A tyrosine touched by both helices of the starting binder marks the site on the target, a bacterial DUF4298 domain-containing protein.

Target sequence: MEQIERIRHMEELLDETEKVVQDLSVAIERYEKIKDKINELVSYYESPLWMEDYRDDEKGKLPKNLKRGVLSEDAVYNLLSELKNIEDKIGII

Starting binder: MSRRIRYGEATNEHSEERERLKRLRREAFEALDAIDAEREVLKAEGSEEAEEGLEELDELEEVLTERYAREARESRERLFELDREIRRLSQ

All structures and outcomes here were computed, not measured, and real binding may differ. Helix 1 of the binder reached target Y54, R55, E73 and D74, while helix 2 ran past Y45, P48 and the stretch from Y77 to D88. Every substitution was made in the binder, on the current lead, which was initially the starting design.

Design 1 carried L32→P + A69→E. L32 had packed against target R55 and hydrogen-bonded to it through the backbone, while A69 had rested on target P48. Predicted binding was much weaker, with no reliable placement on the target. Proline may have distorted helix 1, or glutamate may have fitted poorly against the nonpolar ring of P48.

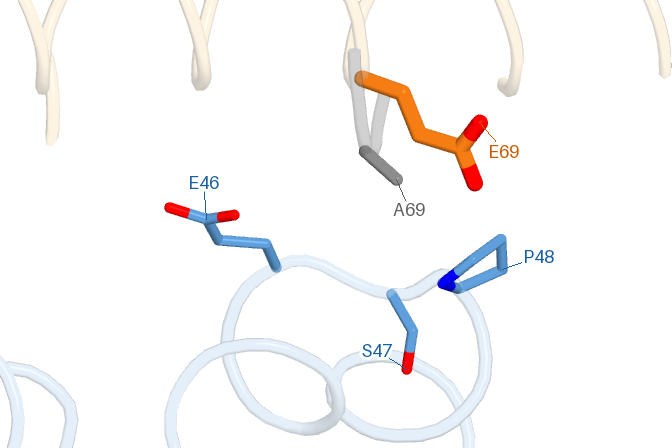
A69→E near target E46, S47 and P48, with the old side chain gray, the new one orange and target residues blue. Only one of the repeated predictions is pictured each time, with dashes for its possible hydrogen bonds; the text follows the consensus of the predictions, so the two can differ.

Design 2 combined F80→Q + R87→L. F80 had lain against target Y77, L80, S81 and K84, and R87 had hydrogen-bonded to target S81 and N85. The pair was predicted to destabilize the complex severely, leaving the binding mode undefined. Glutamine would poorly replace a broad aromatic face, and leucine cannot make side-chain hydrogen bonds.

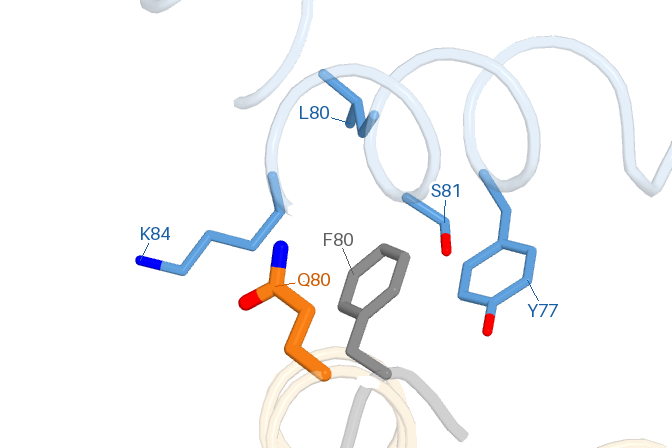
F80→Q with target Y77, L80, S81 and K84.

In design 3, R76→S + F80→Y altered the same phenylalanine and an arginine that had packed on and hydrogen-bonded to target Y45. By the model, this design was far less likely to bind, and its position was uncertain. Serine was probably too short to reach Y45, although the two substitutions were not separated.

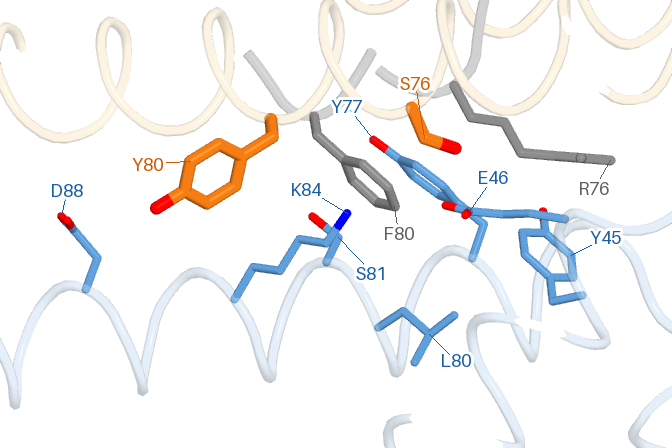
R76→S + F80→Y amid target Y45, E46, Y77, L80, S81, K84 and D88.

Design 4 paired F80→Y + R87→F, changing the ring beside target Y77 and the arginine bonded to target S81 and N85. Predicted binding was stronger, and this became the current lead. Y80 kept all four packing partners, and F87 lay against target N85 and K89, plausibly covering the lysine's hydrocarbon stem. The salt bridge to target D88 passed from binder R84 to binder R88. Since tyrosine was tolerated here, R76→S became the likelier cause of the loss in design 3.

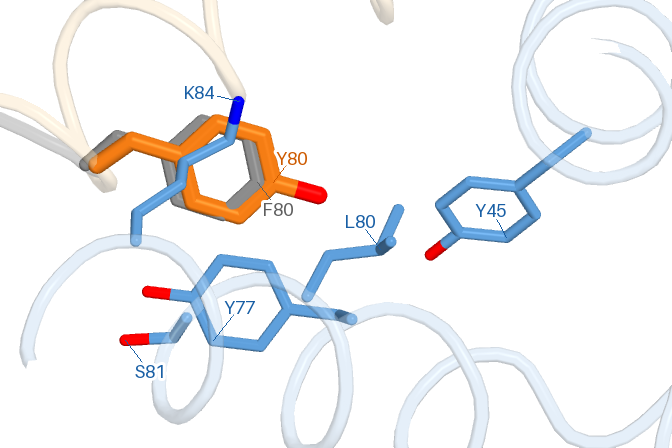
F80→Y beside target Y45, Y77, L80, S81 and K84.

Design 5 introduced R25→G + A28→M. R25 had formed a salt bridge with target E73 and a hydrogen bond with target Y54, packing on both; A28 had only grazed target M51. The substitutions were expected to reduce affinity. M28 packed on M51, but G25 made no lasting contact. The added packing apparently could not offset the loss of a large side chain, and glycine may also have loosened the helix.

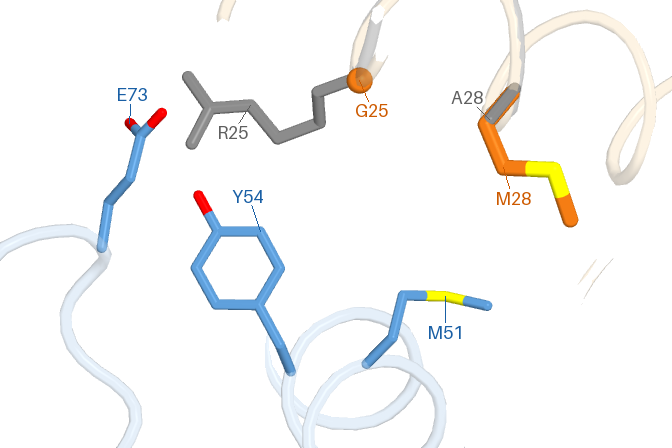
R25→G + A28→M facing target M51, Y54 and E73.

R18→P + R76→K, in design 6, replaced the salt-bridge partner of target D74 and the arginine lying on target Y45. The model rated binding far less likely and gave no dependable arrangement. Proline could have disrupted helix 1, while lysine kept the charge but lacked the flat guanidinium group that suits an aromatic neighbor.

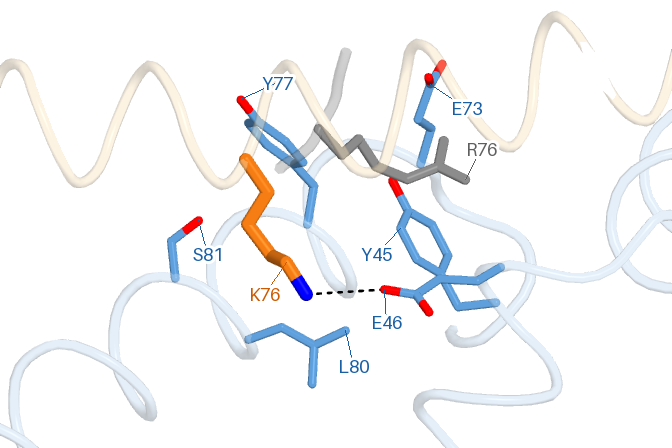
R76→K among target Y45, E46, E73, Y77, L80 and S81.

Design 7 contained Y80→M + R84→K. Y80 had covered the patch around target Y77 and L80, and R84 had leaned on target D88. A large loss of affinity was predicted, and the new contacts could not be assigned. Flexible methionine may have filled the patch less well than a ring, though the lysine could have contributed.

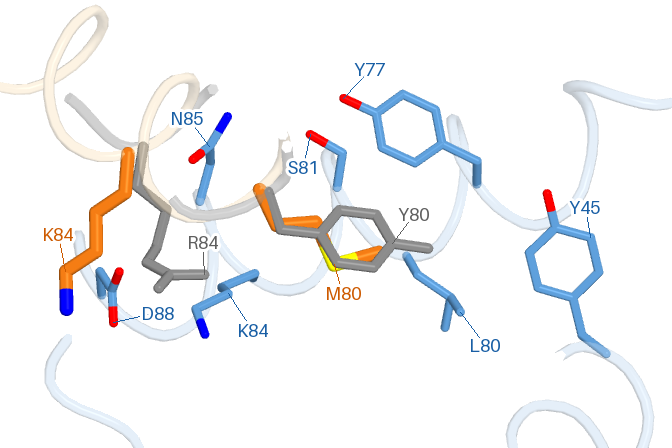
Y80→M + R84→K with target Y45, Y77, L80, S81, K84, N85 and D88.

In design 8, L21→T + F29→H changed a leucine at the fringe of target E73 and a phenylalanine packed on target M51, Y54 and R55. Predicted binding fell sharply, with no trustworthy complex. Histidine is smaller and more polar than phenylalanine, and threonine favors helices less than leucine does, so either could have mattered.

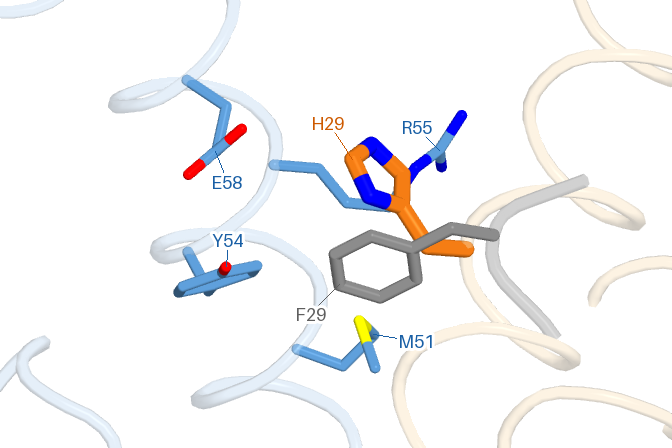
F29→H near target M51, Y54, R55 and E58.

Design 9 made the substitutions R73→Y + Y80→T, at residues that had packed on target E46 and on the target Y77 patch, respectively. They were predicted to destabilize the complex greatly, and the binder found no clear position. Threonine probably left much of the patch uncovered, and a positive charge beside E46 was also lost.

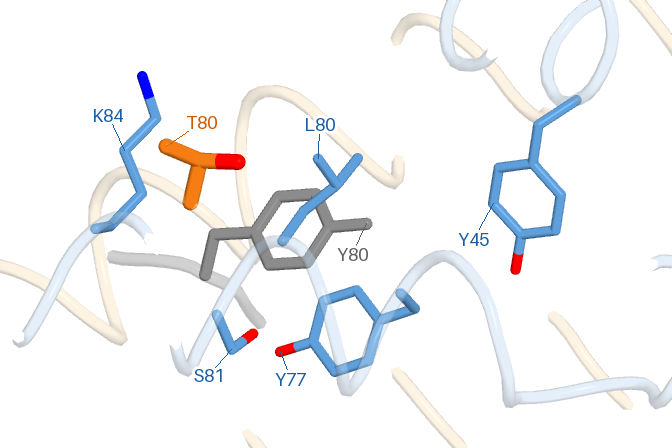
Y80→T against target Y45, Y77, L80, S81 and K84.

Design 10 tested Y68→R + Y80→F, where the tyrosines had contacted target M51 and the target Y77 patch. Binding became far less likely by the model, which could not settle on an interface. Phenylalanine had occupied position 80 in the starting design, so suspicion fell more on the charge introduced beside nonpolar M51.

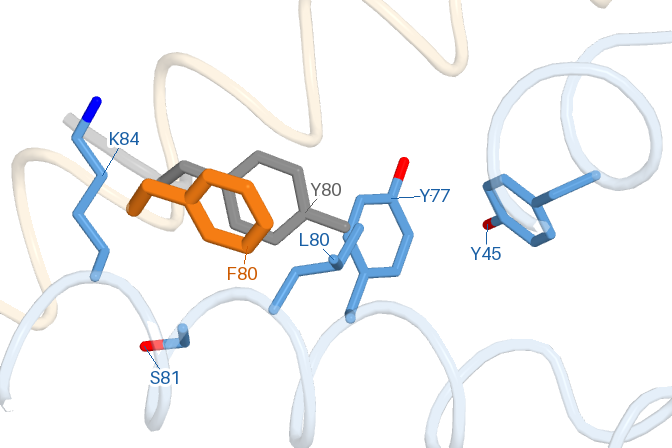
Y80→F alongside target Y45, Y77, L80, S81 and K84.

Design 11 carried E61→Q + R84→E. E61 had no persistent target contact, whereas R84 had packed on target D88. Predicted binding was weaker. Q61 remained out of contact, and E84 placed a negative charge close to D88, making repulsion the likely explanation.

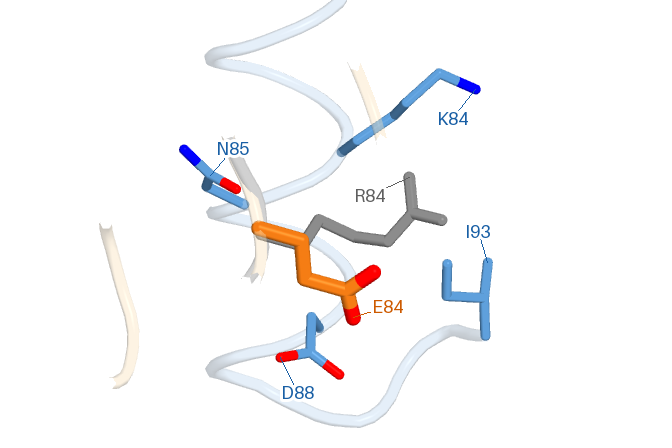
R84→E near target K84, N85, D88 and I93.

With L21→S + F29→K, design 12 returned to the leucine bordering target E73 and the ring against target M51, Y54 and R55. The expected affinity dropped steeply, and no credible binding mode emerged. Lysine would remove aromatic packing and put a positive charge near R55. As in design 8, however, position 21 changed too.

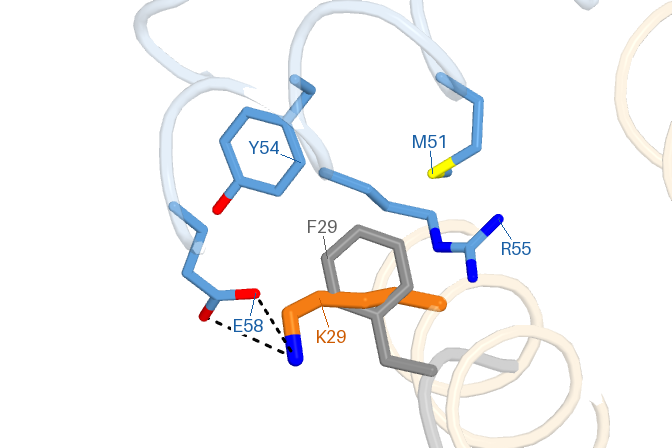
F29→K beside target M51, Y54, R55 and E58.

Design 13 combined D83→T + F87→S. D83 had hydrogen-bonded to target Y77 and S81, and F87 had packed on target N85 and K89. Predicted binding was much weaker. T83 only brushed its former partners, S87 hydrogen-bonded to N85, and binder R18 gained packing on target Y77. These new contacts seemingly could not replace the carboxylate's two hydrogen bonds and the ring's surface.

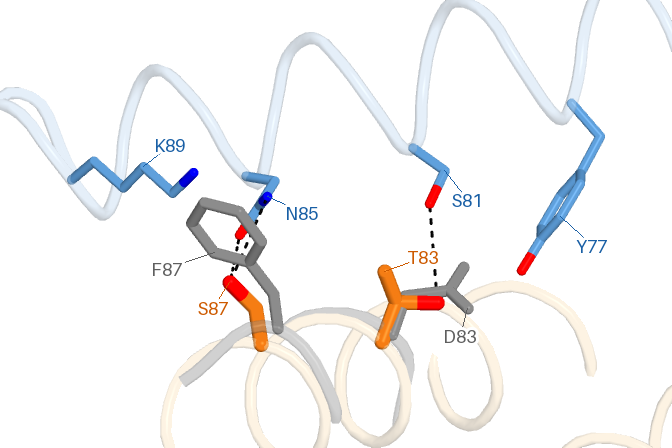
D83→T + F87→S with target Y77, S81, N85 and K89.

In design 14, F29→Y + R73→H replaced the ring on target M51, Y54 and R55 and the arginine on target E46. Predicted binding was essentially unchanged, and the current lead was retained. Y29 packed on target Y54, R55, E58 and K59, no longer touching M51, while H73 packed on and hydrogen-bonded to E46. Binder R25 gained contact with target W50 and binder R76 formed a salt bridge with E46, but binder A69 left target P48. Gains and losses may have cancelled.

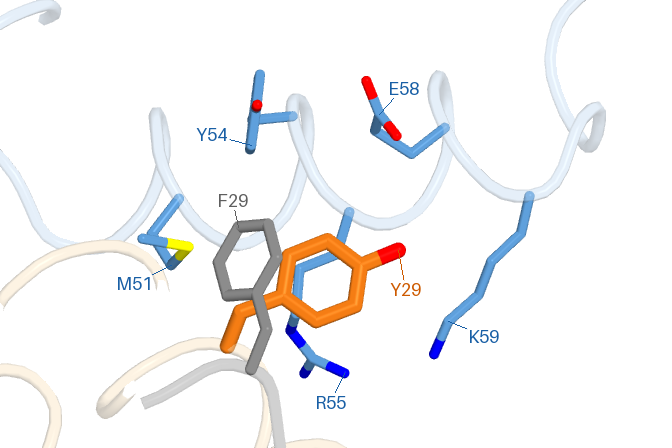
F29→Y among target M51, Y54, R55, E58 and K59.

Design 15 introduced R25→F + A28→Y, in place of the arginine bonded to target Y54 and E73 and the alanine just reaching target M51. The pair was predicted to stabilize the complex and was carried forward in the current lead. F25 packed on target W50, M51 and Y54, and Y28 on M51, while binder F29 and Y68 lost their M51 contacts. Covering this hydrophobic cluster with two rings appeared to outweigh the lost salt bridge, though neither was tested alone.

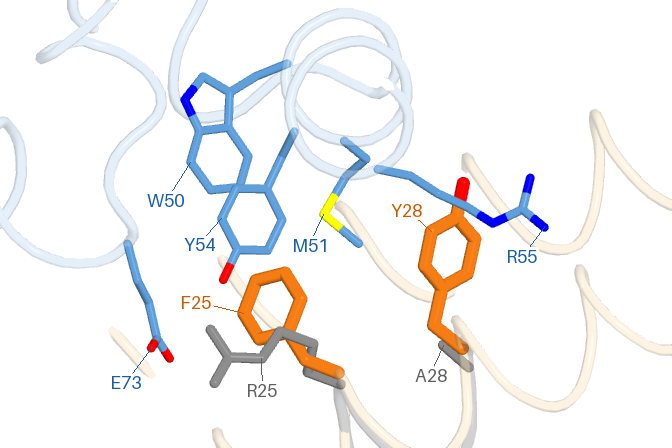
R25→F + A28→Y facing target W50, M51, Y54, R55 and E73.

Design 16 contained R76→F + R88→Y. R76 had hydrogen-bonded to target Y45 and packed on it and on target Y77; R88 had formed the salt bridge with target D88. The model made binding far less likely, with the binder's placement unresolved. Aromatic rings probably could not stand in for one or both of these polar interactions.

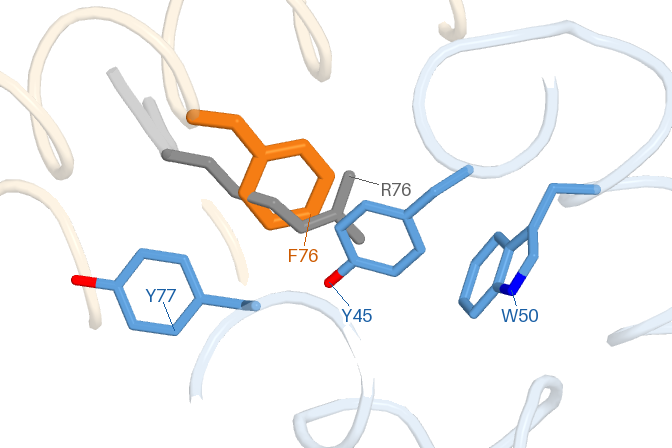
R76→F near target Y45, W50 and Y77.

In design 17, E66→A + R84→L changed residues that had packed on target P48 and D88, respectively. They were expected to enhance affinity, and this design became the current lead. A66 scarcely reached P48, and L84 still packed on D88. Binder R88 added packing on D88, and binder R18 formed a salt bridge with target E73. Both new residues favor helices, and alanine removed a charge beside a nonpolar ring, but the contacts did not single out a cause.

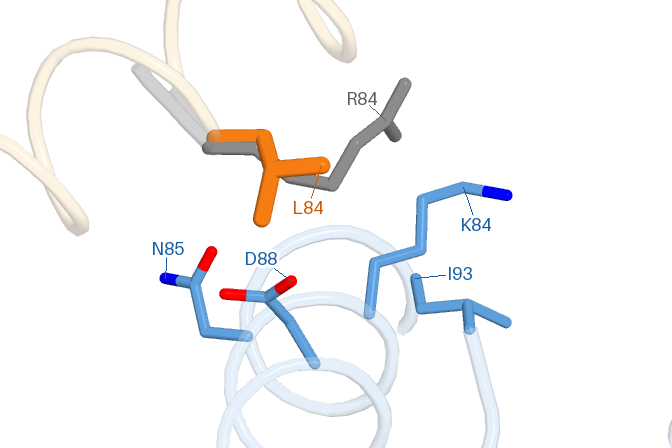
R84→L beside target K84, N85, D88 and I93.

Design 17 was the best overall, with a confidently modelled interface and much stronger predicted binding than the starting design. It carried R25→F + A28→Y + E66→A + F80→Y + R84→L + R87→F.

Final binder: MSRRIRYGEATNEHSEERERLKRLFREYFEALDAIDAEREVLKAEGSEEAEEGLEELDELEEVLTARYAREARESRERLYELDLEIFRLSQ

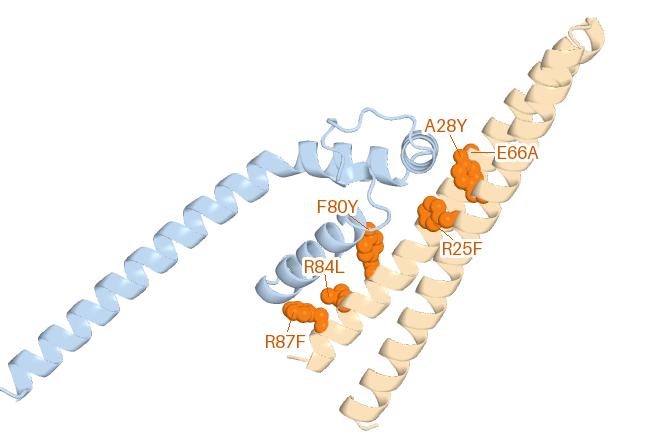
The final complex, with the target pale blue, the binder pale orange and side chains that differ from the start as orange spheres.

The predictions favored aromatic cover of two target patches, with the caveat that substitutions always came in pairs. Target W50, M51 and Y54 suited rings at binder positions 25 and 28, next to phenylalanine or tyrosine at 29. Target Y77, L80, S81 and K84 suited tyrosine or phenylalanine at binder position 80, flanked by F87 against target N85 and K89.

The favored designs also kept polar anchors: binder R76 on target Y45, D83 on target Y77 and S81, R88 on target D88, and R18 near target E73 and D74. Binder D33 and D36 paired with target R55, although neither was varied. Alanine at 66 and leucine at 84 were favored together. The predictions argued against proline or glycine in helix 1, nonaromatic residues at 80, histidine or lysine at 29, replacement of R76 or D83, new charges against target P48 or M51, and an acidic residue facing target D88.